# Mutating a minibinder against a putative pre-16S rRNA nuclease

The target is a putative pre-16S rRNA nuclease from Myxococcia.

Target sequence: MGAGRRGHGAPRRCGGLRGGPLVKRLGIDLGARRIGVAVHSEEGVPARPLETLVLSEPTQAVNAVVAVAQREAAEEVVVGLPLNMDGSEGMKARLARTFAGLLGRKTKLPVILWDERLSTVQAQRARTASGRRGREGIDAEVAAILLQAYLDSKAGAGSWQDDPDQ

Starting binder, 74 residues: QNIGDKFDMEQFLDYMEKLYARVFAGDETIDKAEAGEILDQYVSLARKSDLSQEDIDNVILFVSPMRMLVFPNQ

Here is the predicted structure of the unmutated complex.
Amino acid sequence: MGAGRRGHGAPRRCGGLRGGPLVKRLGIDLGARRIGVAVHSEEGVPARPLETLVLSEPTQAVNAVVAVAQREAAEEVVVGLPLNMDGSEGMKARLARTFAGLLGRKTKLPVILWDERLSTVQAQRARTASGRRGREGIDAEVAAILLQAYLDSKAGAGSWQDDPDQ
Amino acid sequence: QNIGDKFDMEQFLDYMEKLYARVFAGDETIDKAEAGEILDQYVSLARKSDLSQEDIDNVILFVSPMRMLVFPNQ
């Protein structure tokens, strides 16, 4: 479809989104060779896996994530913070914190570190480690889980009353 | 200066955190050539060490963004 005319009932363009401001967000499950990416952009739609970045070398990681954030026109990025079980920061958590800082500087986007213990990420990774699923795609699913947990924390308790058995 | 003959994870993590903090603070006194040499030494030591491949990859992931910040053409 070329530059055809829009109908004269043209969609509203100045922030006519229902339920408040819509922010397009990425979720990131950081790894040296595999980086899970998830996306959320529509109210009422869950965060979903977008892709797994498979890197031949770890040196490609920052530019690869920046490229996805630009391509997707992301407005905020959520990066998982993989604390040790006792809450201390090992190498992976310190790396995630540093990566988030760098990503924010290069993209000029807000970057949020999300404590992975506040979601089912650890349970999902344990299921993957048991071999129930292949490694393909699991990184993006983990990214979606952490992004959804962040989104739920922002929404508050508005919808939890509808499903008391969850 | 002299980071020794063997890879030391805590020494590495401490160095990297301090270097990142200085770069993020806009510290213009960083000797970029010296920092680059130290980063190269850490990667070389990690590759020669008994670290798992996963840990070596994470060391490289930790180092590589700093090289981009300090040496943007590399």

The site on the target comprises a helical stretch from Met91 to Lys106, another from Pro58 to Val62, and a loop from Leu30 to Arg33. It mixes nonpolar side chains with arginines and lysines, and the binder faces it with helices 1 and 3. All structures and binding effects here are computed, not measured at the bench.

## Trial 1: Phe24 to Tyr

Binder Phe24, in helix 1, rests against target Gly101, Leu102 and Arg105. With Tyr here, the prediction is a far worse binder, and the starting design stays.

Tyr24 keeps only Arg105. Binder Phe62 trades target Thr98 for Met91, and binder Glu10 and Leu13 lose target Arg94. The added hydroxyl may make the rigid ring too long for this spot.

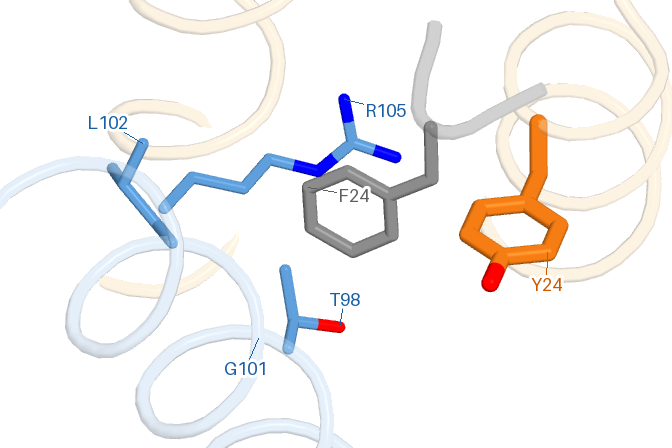
Phe24 to Tyr, with the old side chain gray, the new one orange, and target Thr98, Gly101, Leu102 and Arg105 blue. Only one of the repeated predictions is pictured each time, with dashes for its possible hydrogen bonds; a bond that most other predictions lack is treated as absent in the text.

## Trial 2: Phe24 to Gln

Consider Gln in place of the same ring beside target Gly101, Leu102 and Arg105. Predicted affinity rises, and the mutation is kept.

Gln24 hydrogen-bonds to target Arg105. Binder Pro65 gains target Thr98 and Phe99, and binder Met66 gains Thr98, although the binder's Glu10 loses its salt bridge. The benefit may come from the seating of helix 3 as much as from the new bond.

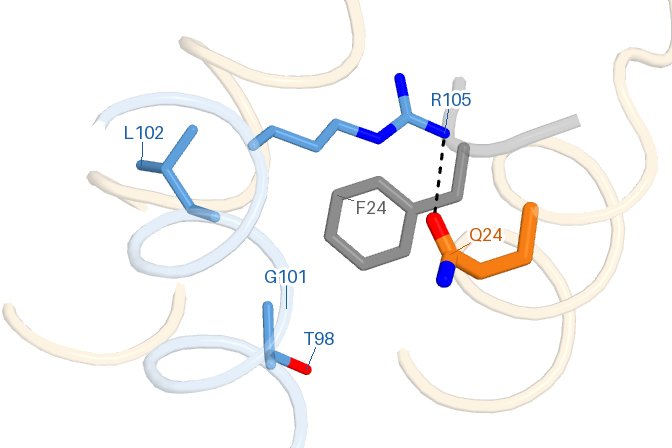
Phe24 to Gln, with target Thr98, Gly101, Leu102 and Arg105.

## Trial 3: Met66 to Tyr

Binder Met66, in helix 3, touches target Thr98. The computed binding outlook for Tyr is negative, so Met stays.

Tyr66 reaches target Thr98 and Leu102, but binder Pro65 loses the former and binder Met68 the latter. Binder Leu69 shifts from target Arg105 to Lys106. The ring seems to displace its neighbors.

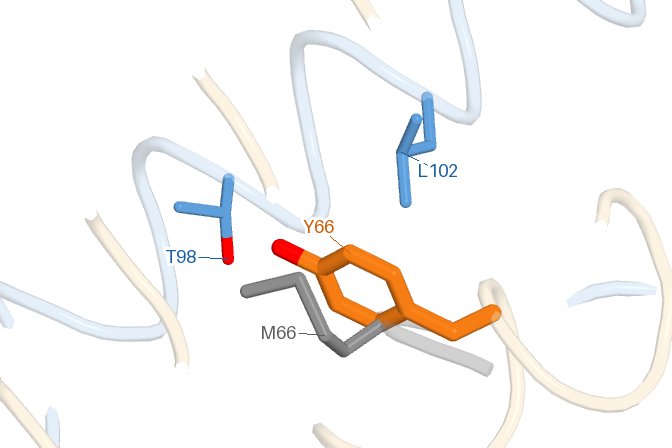
Met66 to Tyr, with target Thr98 and Leu102.

## Trial 4: Leu61 to Phe

Binder Leu61, in helix 3, sits among target Leu30, Ala32 and Leu95. Given Phe, binding is expected to be greatly diminished, and the mutation is dropped.

Phe61 adds target Pro58, Ala61 and Phe99 but leaves Leu95. Binder Pro65 loses target Phe99, and binder Met66 loses target Thr98. In this design, the larger group may unsettle the next helical turn.

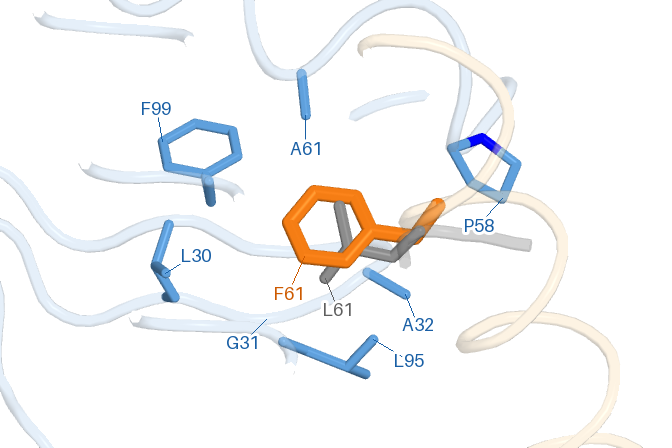
Leu61 to Phe, with target Leu30, Ala32, Pro58, Ala61, Leu95 and Phe99.

## Trial 5: Met66 to Ser

Ser shortens binder Met66, which lies against target Thr98. This variant is predicted to bind much more loosely than the best design so far and is set aside.

Ser66 only grazes Thr98, while binder Leu61 gains target Pro58. Taken with the Tyr result, this suggests a preference for a long, flexible, nonpolar chain.

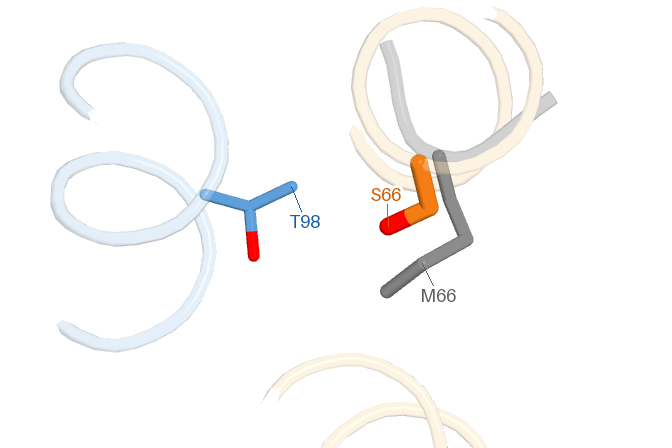
Met66 to Ser, with target Thr98.

## Trial 6: Met9 to Tyr

Binder Met9, in helix 1, contacts target Met91. The Tyr variant is modelled as a worse binder, so Met remains.

Tyr9 still meets Met91, but binder Met66 loses target Thr98. A stiff ring may shift how the binder sits, though the contacts offer little explanation.

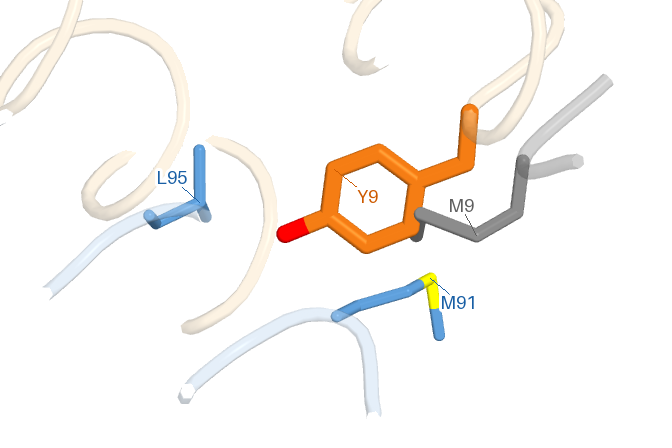
Met9 to Tyr, with target Met91 and Leu95.

## Trial 7: Asp55 to Val

Consider Val for binder Asp55, a helix 3 residue that just brushes target Met91. Computed affinity is raised, and Val55 is carried forward.

Val55 also hardly reaches Met91, and binder Met68 loses target Val62, so the contacts do not explain the gain. Removing a charge beside a nonpolar side chain may help.

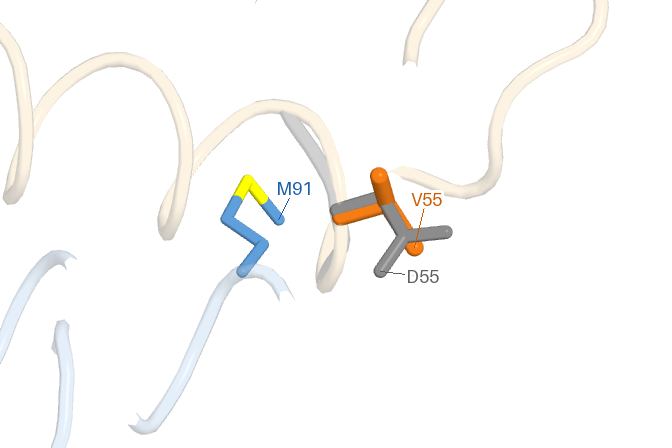
Asp55 to Val, with target Met91.

## Trial 8: Val59 to Ser

Binder Val59, in helix 3, leans on target Met91. The predicted outlook for Ser is strongly negative, and Val is retained.

Ser59 cannot be placed reliably, so its contacts are unknown. A small polar group may weaken nonpolar packing, either at the interface or within the binder.

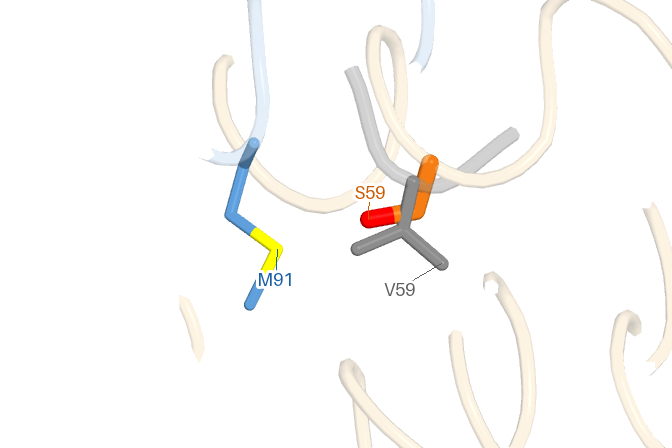
Val59 to Ser, with target Met91.

## Trial 9: Pro65 to Thr

Binder Pro65, in helix 3, meets target Thr98, Phe99 and Leu102. Given Thr, binding is expected to improve, and this becomes the best design so far.

Thr65 keeps the same partners. Binder Leu61 gains target Pro58 and binder Met68 regains target Val62, while binder Val59 and Met66 lose their contacts. Replacing proline restores a backbone NH, which may let the helix settle more favorably.

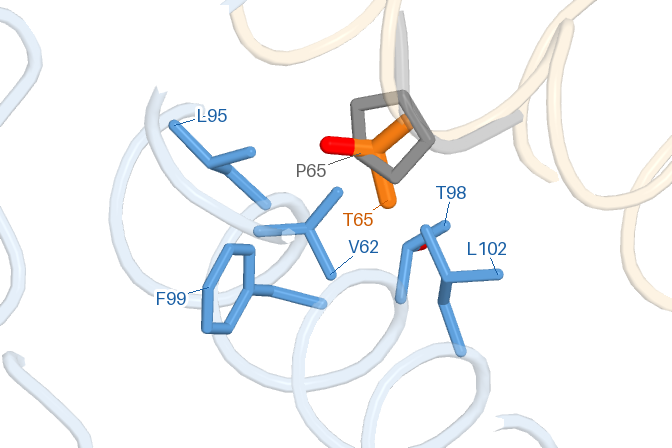
Pro65 to Thr, with target Val62, Leu95, Thr98, Phe99 and Leu102.

## Trial 10: Tyr20 to Arg

Arg replaces binder Tyr20, which reaches from helix 1 to target Thr98. The variant is predicted to bind much like the best design so far, and Tyr stays.

Arg20 still touches Thr98, perhaps because its long stem can stand in for the ring. The binder's Glu17 salt bridge and Gln24 hydrogen bond disappear at no evident net cost.

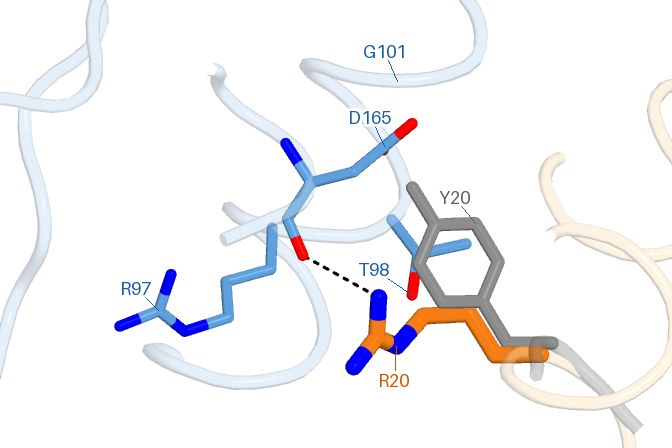
Tyr20 to Arg, with target Arg97, Thr98, Gly101 and Asp165.

## Trial 11: Leu13 to Phe

Binder Leu13, in helix 1, lies against target Met91 and Arg94. Phe is computed to be a roughly neutral change and is not kept.

Phe13 adds target Gly90, and binder Phe12 now reaches target Met91. There appears to be room for bulk here, but little reward for it.

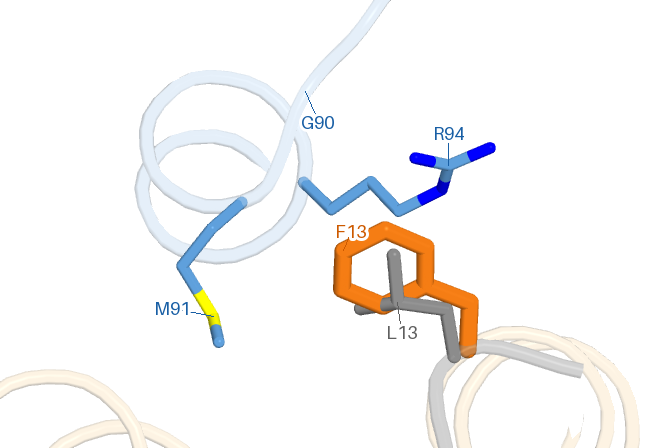
Leu13 to Phe, with target Gly90, Met91 and Arg94.

## Trial 12: Phe62 to Arg

Consider Arg for binder Phe62, whose ring on helix 3 spans target Met91, Arg94, Leu95 and Thr98. Predicted affinity falls sharply, so Phe stays.

Arg62 retains only Arg94 and Leu95, and binder Leu13, Gln24 and Asn58 lose target Arg94, Arg105 and Leu95, respectively. The likely cost is exchanging a broad nonpolar face for a positive charge beside the target's Arg94.

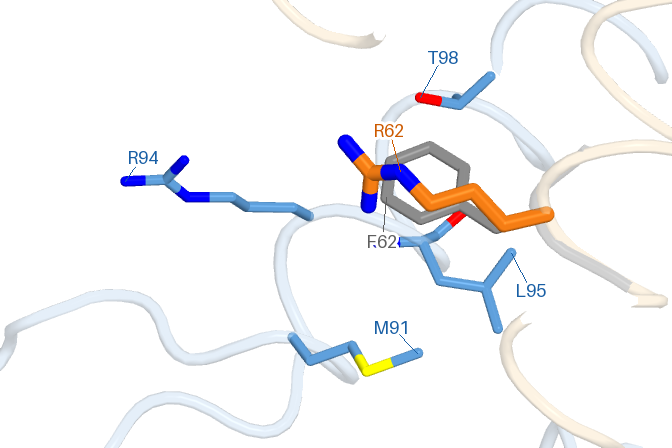
Phe62 to Arg, with target Met91, Arg94, Leu95 and Thr98.

## Trial 13: Leu61 to Phe

Binder Leu61 now touches target Leu30, Ala32, Pro58, Ala61 and Leu95. The computed outlook for Phe in this design is about neutral, and Leu remains.

Phe61 trades target Leu30 and Pro58 for Gly31 and Phe99, this time keeping Leu95, which binder Asn58 loses. The binder has acquired Val55 and Thr65 since trial 4. Either or both may help accommodate the ring, but no variant separates them.

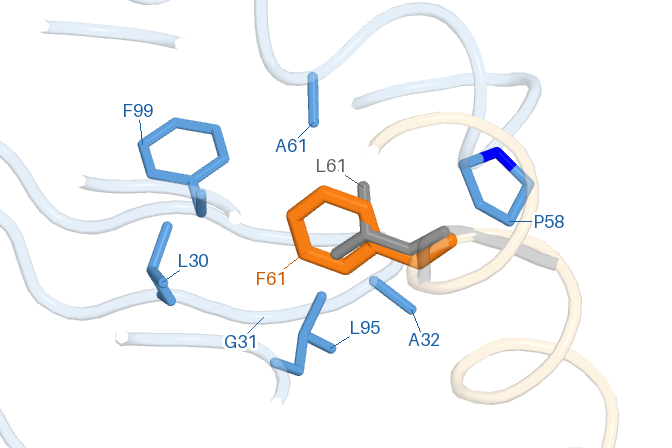
Leu61 to Phe, with target Leu30, Gly31, Ala32, Pro58, Ala61, Leu95 and Phe99.

## Trial 14: Leu13 to Met

Binder Leu13 contacts target Met91 and Arg94. Given Met, expected binding is essentially unaltered, and Leu is retained.

Met13 keeps both partners and adds target Gly90, as Phe did. Several sizeable nonpolar side chains apparently serve equally well.

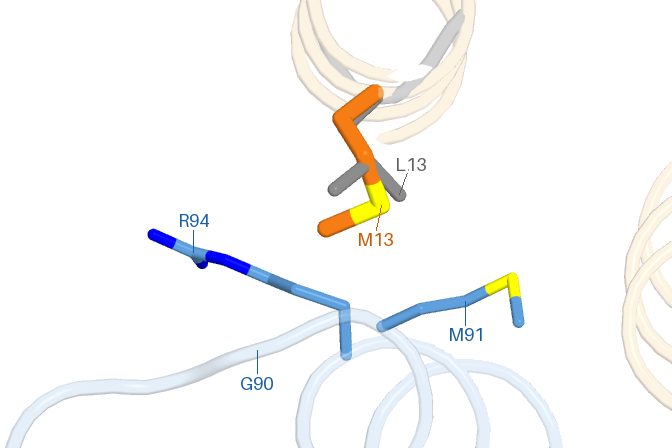
Leu13 to Met, with target Gly90, Met91 and Arg94.

## Trial 15: Gln24 to Phe

This mutation returns binder Gln24, hydrogen-bonded to target Arg105, to the original Phe. Modelled binding is about as tight as in the best design so far, so Gln stays.

Phe24 rests on target Gly101 and Arg105, while binder Leu69 loses Arg105. The earlier advantage of Gln seems to depend on the rest of the binder, where helix 3 has since changed.

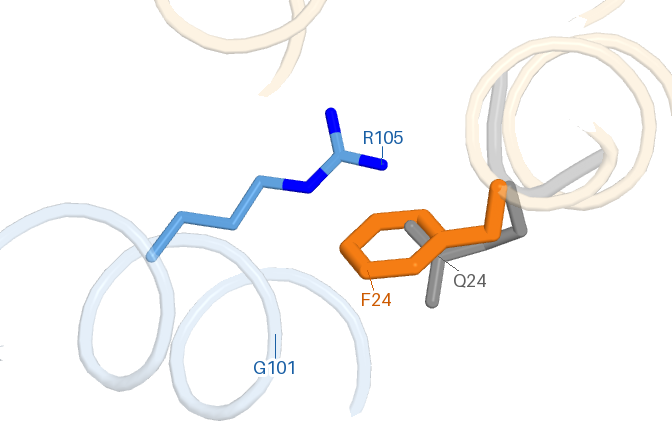
Gln24 to Phe, with target Gly101 and Arg105.

## Trial 16: Leu61 to Pro

Binder Leu61 links target Leu30 and Ala32 in the loop with Pro58, Ala61 and Leu95 in the helices. Pro gives a far worse predicted binder and is discarded.

Pro61 touches only Pro58. Binder Glu54 loses its salt bridge to target Lys92, and binder Asp57 its packing against target Arg33 and Pro58, though the backbone of binder Val23 gains a hydrogen bond to target Arg105. Proline probably underfills the space and distorts helix 3.

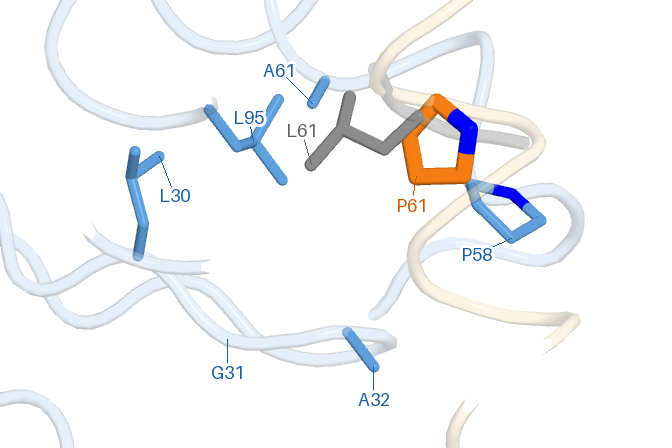
Leu61 to Pro, with target Leu30, Ala32, Pro58, Ala61 and Leu95.

## Trial 17: Glu17 to Leu

Consider Leu for binder Glu17, which forms a salt bridge from helix 1 to target Arg94. Predicted affinity hardly moves, and Glu stays.

Leu17 only skims Arg94. Binder Leu13 loses that residue, and binder Asn58 loses target Leu95. The bridge seems dispensable, perhaps because water competes for its charges.

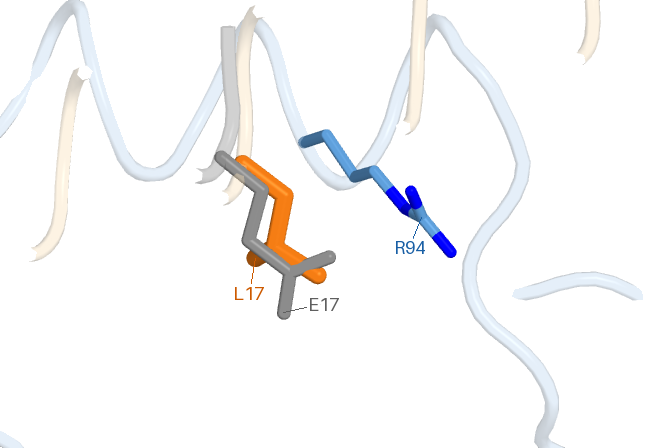
Glu17 to Leu, with target Arg94.

## Trial 18: Glu17 to Asp

Asp shortens binder Glu17, the acid paired with target Arg94. The computed outlook is roughly neutral, and the mutation is not adopted.

Asp17 keeps the bridge and lies against Arg94, while binder Val59 regains target Met91. Neither charge nor length appears decisive here.

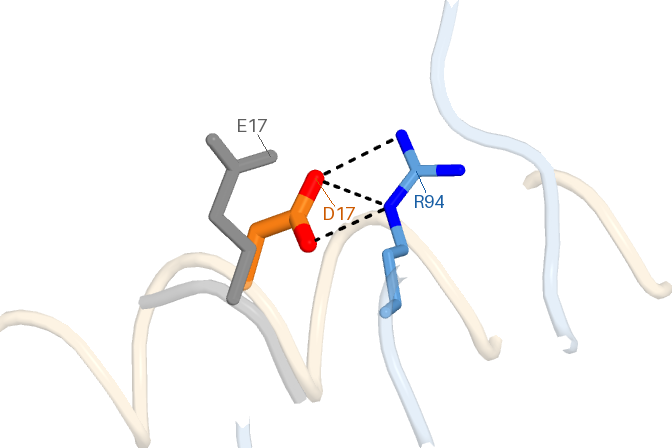
Glu17 to Asp, with target Arg94.

## The resulting design and what the target favors

The best design overall comes from trial 9 and carries Phe24 to Gln, Asp55 to Val and Pro65 to Thr. It is predicted to bind far better than the start, with a confidently modelled interface.

Final sequence: QNIGDKFDMEQFLDYMEKLYARVQAGDETIDKAEAGEILDQYVSLARKSDLSQEVIDNVILFVSTMRMLVFPNQ

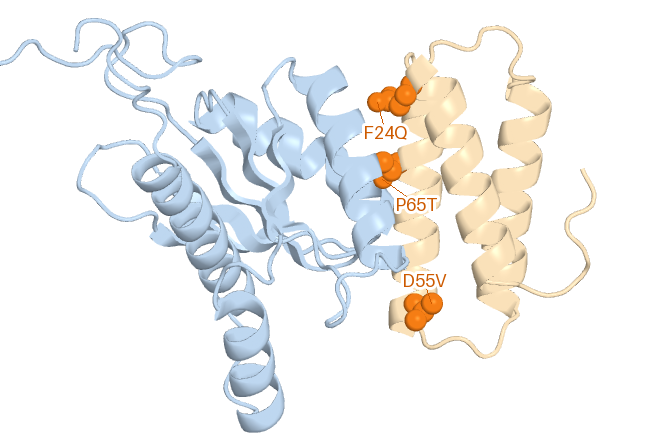
The final complex, with the target pale blue, the binder pale orange, and side chains that differ from the start as orange spheres.

The predictions favor a nonpolar core on binder helix 3. Leu61 fits between the target's loop and helices, and Phe62 covers target Met91, Arg94, Leu95 and Thr98. Binder Thr65 is preferred to Pro against target Thr98, Phe99 and Leu102, and binder Val55 to Asp. The binder's Val59 and Met66 outperform their tested replacements, although neither retains its target contact at the end.

Binder helix 1 is more permissive in the predictions. Position 13 accepts Leu, Met or Phe, position 17 Glu, Asp or Leu, and position 20 Tyr or Arg. Gln24 suits target Arg105, though Phe matches it in the final design. Binder Glu54 and Asp57 pair with target Lys92 and Arg33, but their value is untested.

The predictions disfavor Pro at binder position 61, Arg at 62, Ser at 59 or 66, and Tyr at 9, 24 or 66. Phe at 61 ranges from very costly to neutral depending on the rest of the binder, so Leu is the safer choice.